Student: The target is capsular biosynthesis protein.

Target sequence: MKRLVVDLDDTLTKNNPDLSYSDKEPNLPLIEKLREYKSEGFEILIQTARNMRTYQGAVGKINANTLPIIIEWLKKHDVPYDEIYVGKPWCGTEGFYIDDRAVRPSEFLSLSLEEINTLIETHK

Starting minibinder: SLNERELAELRSESLDVVVLLRERLDRFKAYRAAGDTTQAESARSLVYYLLGVLRRDISELQARGAPQAFLDKLRNAADDIERQAQ

The predicted pose of the binder on its target:
Amino acid sequence: MKRLVVDLDDTLTKNNPDLSYSDKEPNLPLIEKLREYKSEGFEILIQTARNMRTYQGAVGKINANTLPIIIEWLKKHDVPYDEIYVGKPWCGTEGFYIDDRAVRPSEFLSLSLEEINTLIETHK
Amino acid sequence: SLNERELAELRSESLDVVVLLRERLDRFKAYRAAGDTTQAESARSLVYYLLGVLRRDISELQARGAPQAFLDKLRNAADDIERQAQ
Repeated sequence: MKRLVVDLDDTLTKNNPDLSYSDKEPNLPLIEKLREYKSEGFEILIQTARNMRTYQGAVGKINANTLPIIIEWLKKHDVPYDEIYVGKPWCGTEGFYIDDRAVRPSEFLSLSLEEINTLIETHK
Repeated sequence: SLNERELAELRSESLDVVVLLRERLDRFKAYRAAGDTTQAESARSLVYYLLGVLRRDISELQARGAPQAFLDKLRNAADDIERQAQ
């Protein structure tokens, strides 16, 4: 099974501290590469921590208030996806995520699938 | 730097909270104008909740050295929204 789990903010969106989440510009090169992977049979799953701090982990509030805005943004920018998840645990202001299958957005953009697979295998 | 990363995330969140506030304020005004007091009170309750979040964000941004003009913009938005939700 071929699946990509993709972050929303600062991955599908471009980093801009002067814009609200809904006003962020799309990361067009990354989105185009996702279309290429989807054409090769990959499912695309979006997982986001957006507004987990705002609503103190209340996923129901995020579903009601934030998810419609996210879906509108994804539609506006023609972002390919098969599933979307809110409620990703927020790593805090000083934390980070640790995962043996993770690659950085810049690595995804610059490397081939074969190179990414090698990177994951050699840095396990 | 870590402070710059934290500041960037808080700036984007605070602006997002203003967007959420404006949406809920608009719902409050619409329900009030329609005479739907139950739904108006529900919308207003969420506005006050989000105002609390925004004011906390402003305090944290100030503590991290956010530009004064940015803080003033958020404070003015918070004060204006609170006035309209009264």

Tutor: All structures and binding effects here are computed predictions, not experimental measurements.

Student: Hypothetically, would L50V make this binder worse or better at binding the target?

Tutor: Far worse, the predictions say. Binder L50, on helix 2, rests against target Y55, and with valine no reliable bound arrangement emerges. The shorter side chain may miss the aromatic ring, and valine also suits helices less well.

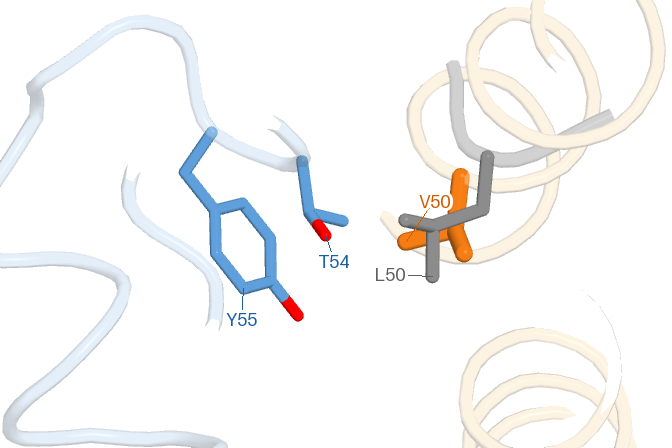
L50V beside target T54 and Y55, with the old side chain gray, the new one orange and target residues blue. In every panel, a dashed line is a polar contact in that particular model; some don't hold up in repeat predictions, and the text doesn't count them.

Student: Is the D16Y variant a stronger binder than the starting design?

Tutor: No, it is predicted to be weaker. On helix 1, binder D16 touches target Y21 and hydrogen-bonds to N51. Tyrosine also reaches target S20, S22, T66 and I69, but that bond disappears, as does one between binder E6 and target T93. Broader contact apparently cannot replace them.

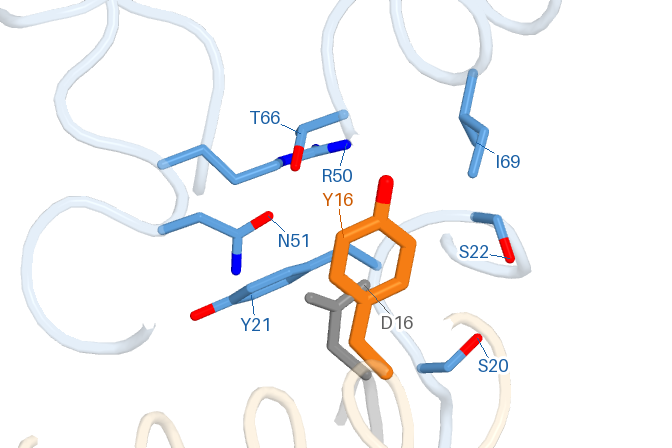
D16Y among target S20, Y21, S22, N51, T66 and I69.

Student: Does E13Q improve binding?

Tutor: No, the modelled effect is roughly neutral. This helix 1 glutamate forms a salt bridge with target R53 and a hydrogen bond with T54. Glutamine loses both but lies against target Y21 and R53, while binder Y49 gains a bond to the target's T54 backbone. These and other shifts may cancel out.

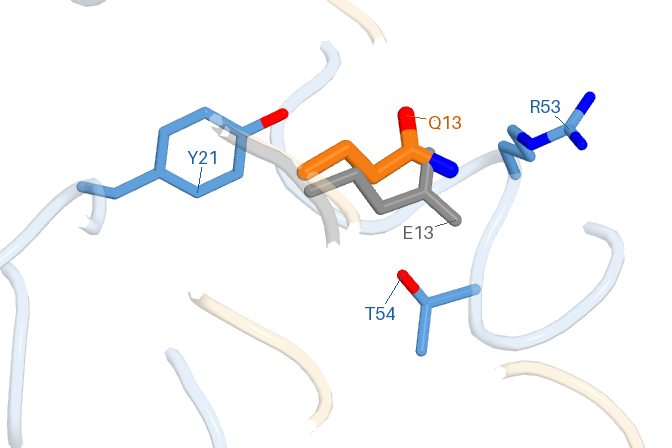
E13Q with target Y21, R53 and T54.

Student: Would Y49D make binding worse or better?

Tutor: Worse, by prediction. Binder Y49, on helix 2, leans on target Y55, whereas aspartate finds no lasting contact. A short, charged group is probably a poor substitute for a ring beside another ring.

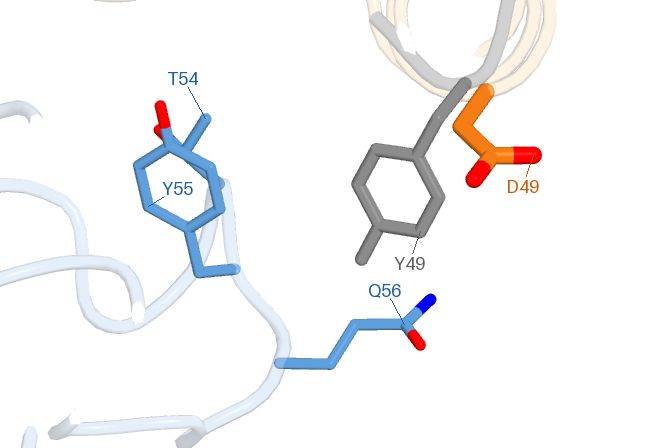
Y49D with target T54, Y55 and Q56.

Student: Is the R24Q variant a stronger binder than the starting design?

Tutor: Yes, it is predicted to be stronger, and becomes the working design. Either residue hydrogen-bonds from helix 1 to target N65, so that contact needs no positive charge. Binder Y49 also gains a bond to the target's T54 backbone, though the same bond accompanies the neutral E13Q change and may not explain the gain.

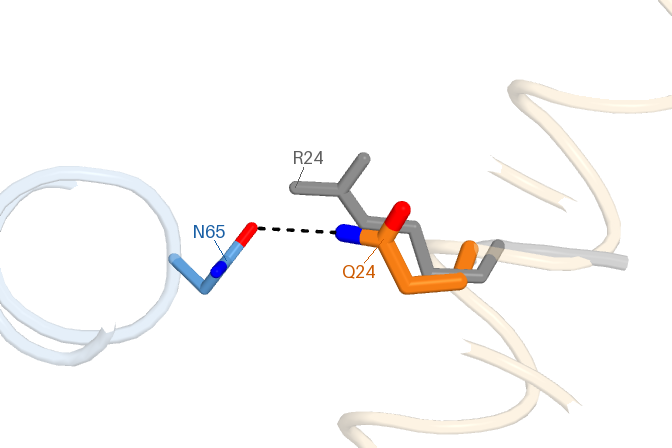
R24Q beside target N65.

Student: Does S12A improve binding?

Tutor: No, computed binding gets worse. Binder S12, on helix 1, hydrogen-bonds to target K24 and the backbone of N16, and touches Y21. Alanine keeps only the Y21 contact, suggesting that the hydroxyl matters.

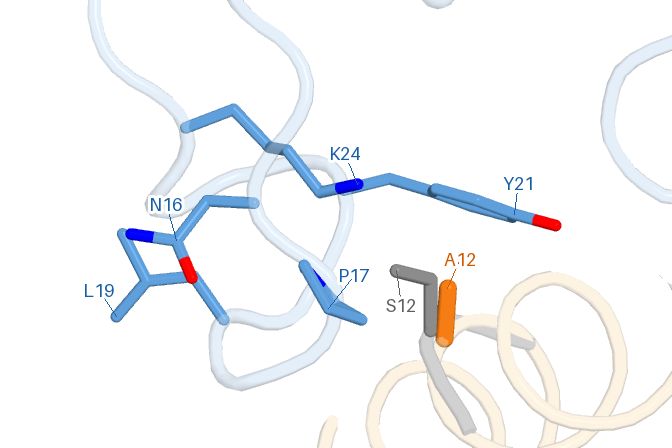
S12A with target N16, Y21 and K24.

Student: Would S12T make binding worse or better?

Tutor: Better, according to the predictions, so it joins R24Q in the working design. Threonine preserves serine's contacts, adds a hydrogen bond to the backbone of target L19 and nestles against target K24. Its hydroxyl seems to suit the loop's polar backbone, while its extra methyl group may tighten the fit.

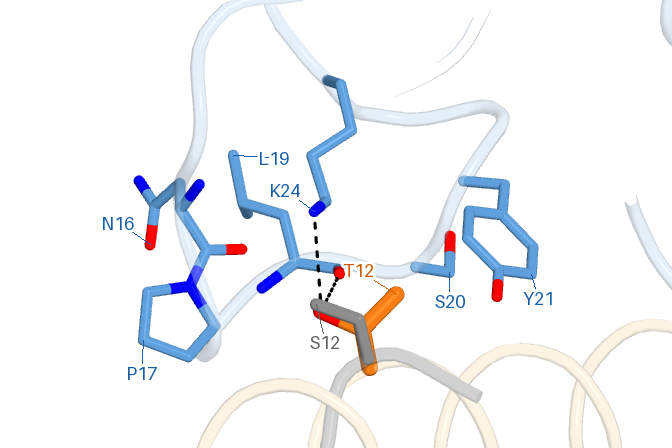
S12T with target N16, L19, Y21 and K24.

Student: Is the L46V variant a stronger binder than the working design?

Tutor: No, it is expected to be weaker. Binder L46, on helix 2, only grazes target Y55 and N65, and valine grazes just N65. Binder T12 also loses its bond to target N16. With so little direct contact, the cost may come from a shift in how the helices sit.

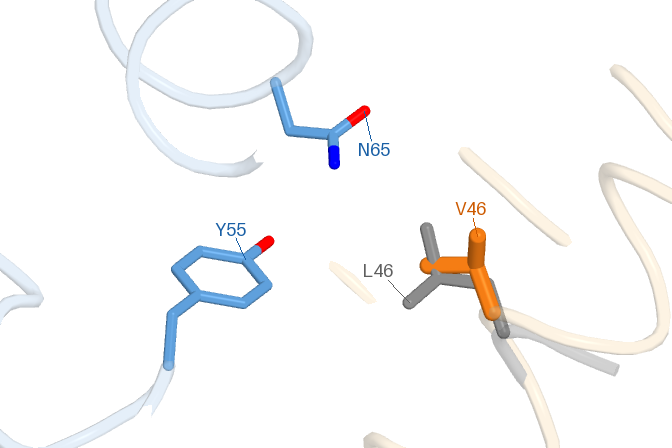
L46V with target Y55 and N65.

Student: Does L15M+E23L improve binding?

Tutor: No, it makes predicted binding worse. Both helix 1 positions keep their target partners: D18, L19 and S20 for position 15, and I69 for position 23. However, binder T12 loses its backbone bonds to target N16 and L19. The loop may fit less well, but neither change can be blamed alone.

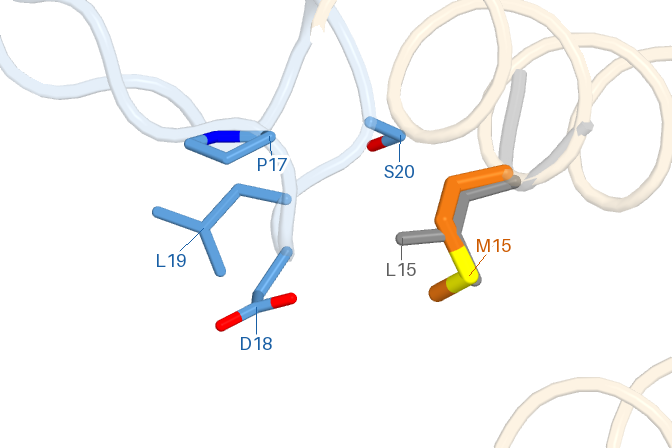
L15M with target D18, L19 and S20.

Student: Hypothetically, would D16I make binding worse or better?

Tutor: Far worse in the predictions, with no trustworthy placement of the binder. Isoleucine's side chain cannot reproduce aspartate's hydrogen bond to target N51. Together with D16Y, this suggests that the site favors a compact polar group over hydrophobic bulk.

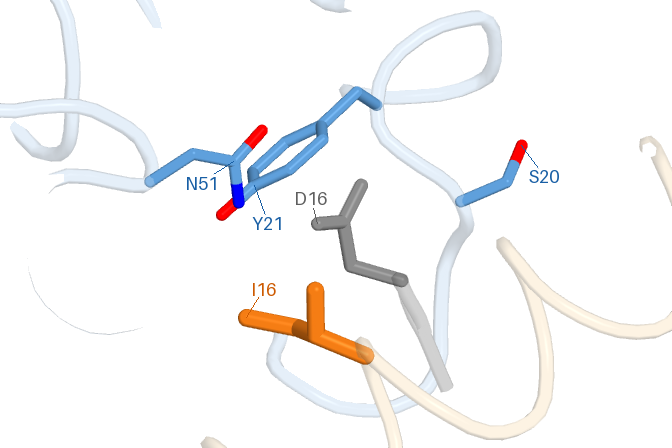
D16I with target S20, Y21 and N51.

Student: Is the E6V+E9F variant a stronger binder than the working design?

Tutor: Yes, it is predicted to be far stronger, and both helix 1 changes carry forward. Binder V6 gives up a hydrogen bond to target T93 but still touches it, and removes a negative charge near target E94. Binder E9 only brushes T93, whereas F9 settles against target R53, W90 and T93. Binder E13 also gains a hydrogen bond to target Y21, while binder E60 loses its salt bridge to R53. Reduced repulsion and aromatic packing could both contribute, but their shares are unresolved.

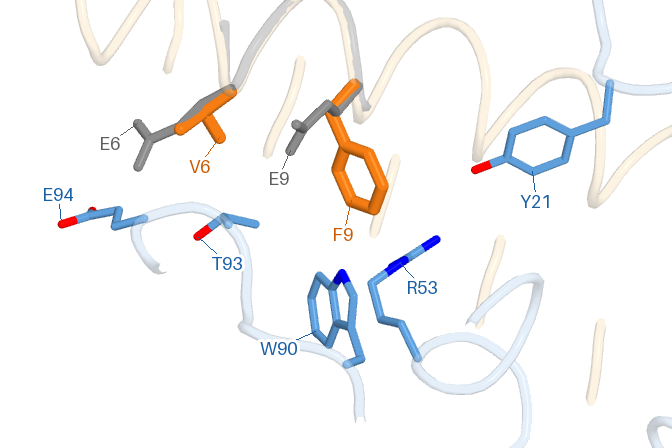
E6V+E9F with target Y21, R53, W90, T93 and E94.

Student: Does E13V+Y49I improve binding?

Tutor: No, modelled binding worsens. Binder V13 still touches target Y21 but loses the hydrogen bond to it and the salt bridge to R53. Binder I49 loses tyrosine's hold on target Y55 and the T54 backbone. Either loss could matter, and the returning bridge between binder E60 and target R53 apparently does not compensate.

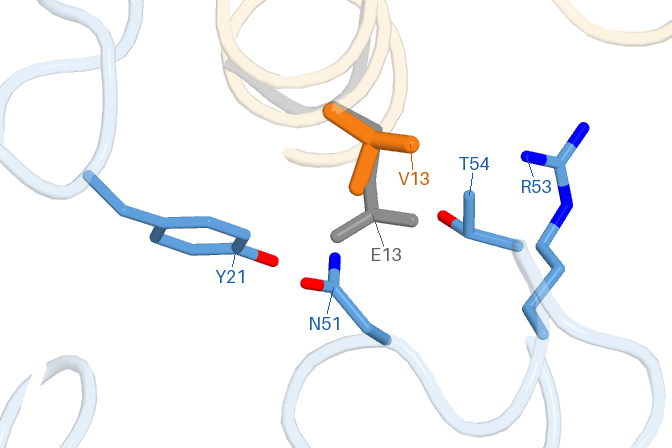
E13V with target Y21, N51, R53 and T54.

Student: Would F9P make binding worse or better?

Tutor: Worse, as computed. Proline keeps none of the ring's steady contacts with target R53, W90 and T93. That supports a role for binder F9, although proline may also distort helix 1.

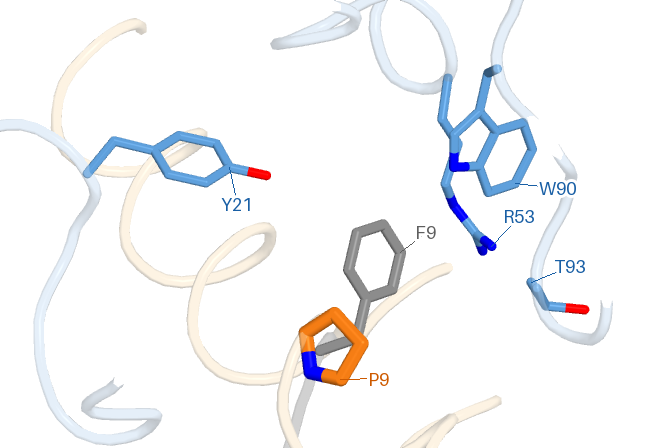
F9P with target R53, W90 and T93.

Student: Is the L21A variant a stronger binder than the working design?

Tutor: No, it is predicted to be equivalent. Neither residue at this helix 1 position has a persistent target contact, which probably explains the tolerance. The working design keeps leucine.

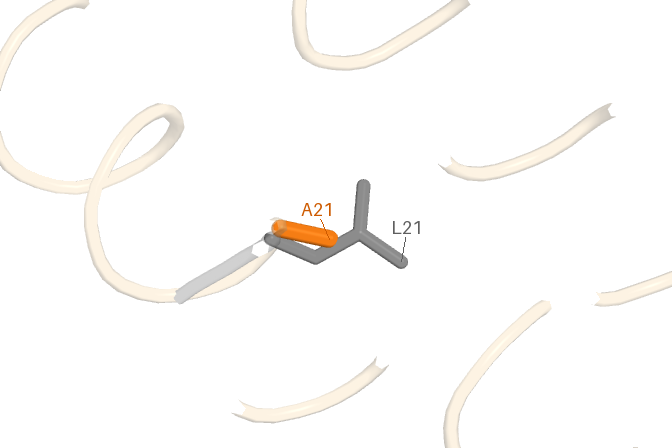
L21A, with no target residue close enough to be drawn.

Student: Does L2V improve binding?

Tutor: No, it is roughly neutral in the predictions and is not kept. At the start of helix 1, both side chains touch target E94, so leucine's extra length seems unimportant.

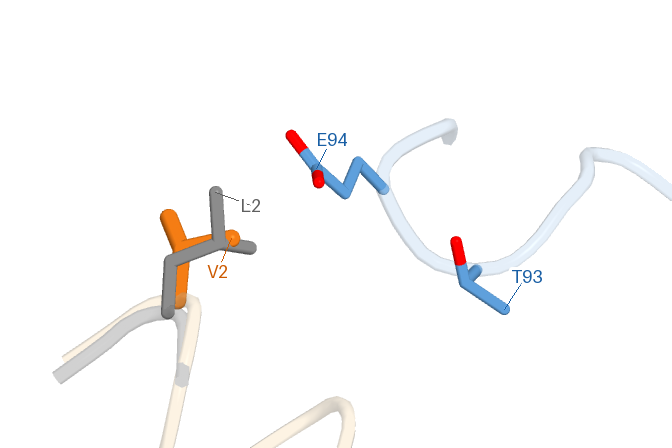
L2V with target T93 and E94.

Student: Would T12Y+D16G make binding worse or better?

Tutor: Far worse, by prediction. Binder Y12 hydrogen-bonds to target D9 but gives up threonine's bonds to target N16, L19 and K24. Binder G16 loses the bond to target N51 and scarcely reaches target Y21, which binder E13 also lets go of. A bulky ring and a helix-loosening glycine could each disrupt this polar network.

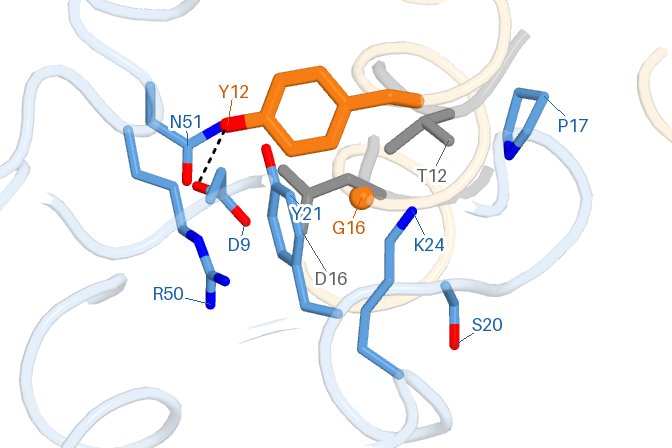
T12Y+D16G with target D9, Y21, K24 and N51.

Student: Is the V17L variant a stronger binder than the working design?

Tutor: No, their computed binding is about equal, so valine stays. From helix 1 it skims target R53 and T54, while leucine skims only T54. Binder T12 gains a bond to the target's P17 backbone without evident benefit.

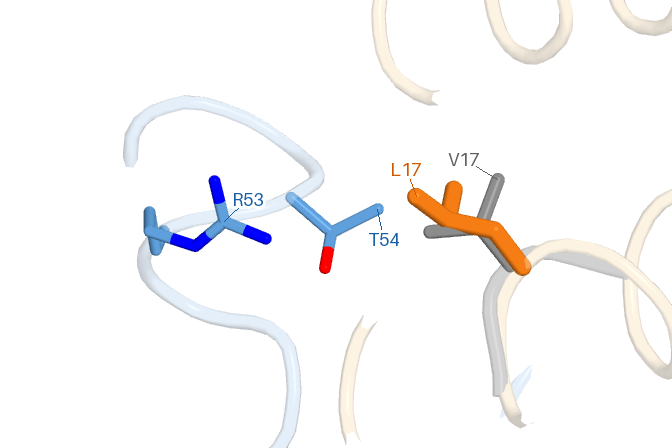
V17L with target R53 and T54.

Student: Does L2R improve binding?

Tutor: No, the predicted effect is roughly neutral, and leucine stays. Arginine keeps the contact with target E94 and adds a salt bridge. At a helix end, exposure to water and side-chain flexibility may offset that attraction.

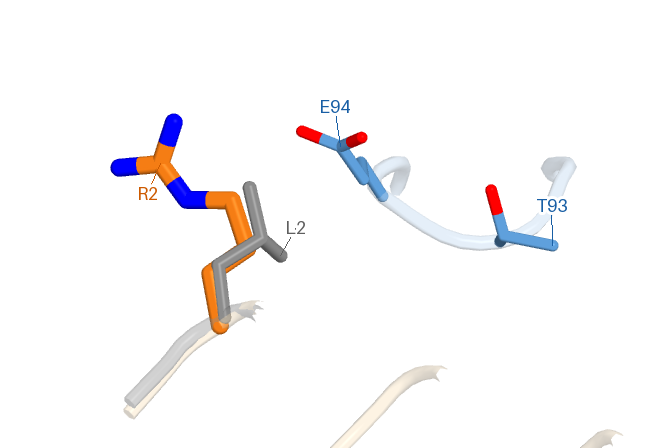
L2R with target T93 and E94.

Student: Which design ranks best overall?

Tutor: The one carrying E6V+E9F+S12T+R24Q, which is predicted to bind far better than the start, with a confidently modelled interface.

Its sequence: SLNERVLAFLRTESLDVVVLLREQLDRFKAYRAAGDTTQAESARSLVYYLLGVLRRDISELQARGAPQAFLDKLRNAADDIERQAQ

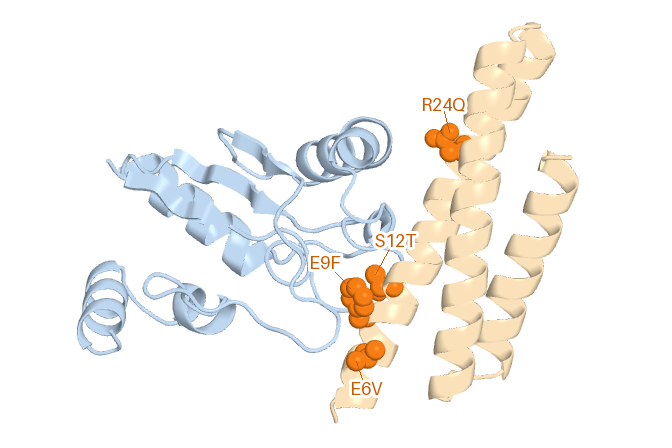
The whole final complex, with the target pale blue, the binder pale orange and side chains that differ from the start as orange spheres.

Student: What does this target want from a binder?

Tutor: The predictions favor a helix 1 with a polar center flanked by packing contacts. The center takes a small hydroxyl-bearing residue at binder position 12, preferably threonine, for target N16, L19 and K24, and aspartate at 16 for target N51. Binder E13 engages target Y21 and R53, though glutamine is tolerated in the starting design.

On one side, they favor the pairing of aromatic binder F9, against target R53, W90 and T93, with uncharged binder V6 near target E94. On the other, they favor binder Y49 and L50 against target Y55, leucine at nearby position 46, and a neutral amide at 24 for target N65.

Binder positions 2, 17 and 21 tolerate the changes tried. The predictions argue against shortening the helix 2 side chains around target Y55, putting proline at binder position 9, or trading the hydrogen bonds at 12 and 16 for bulk.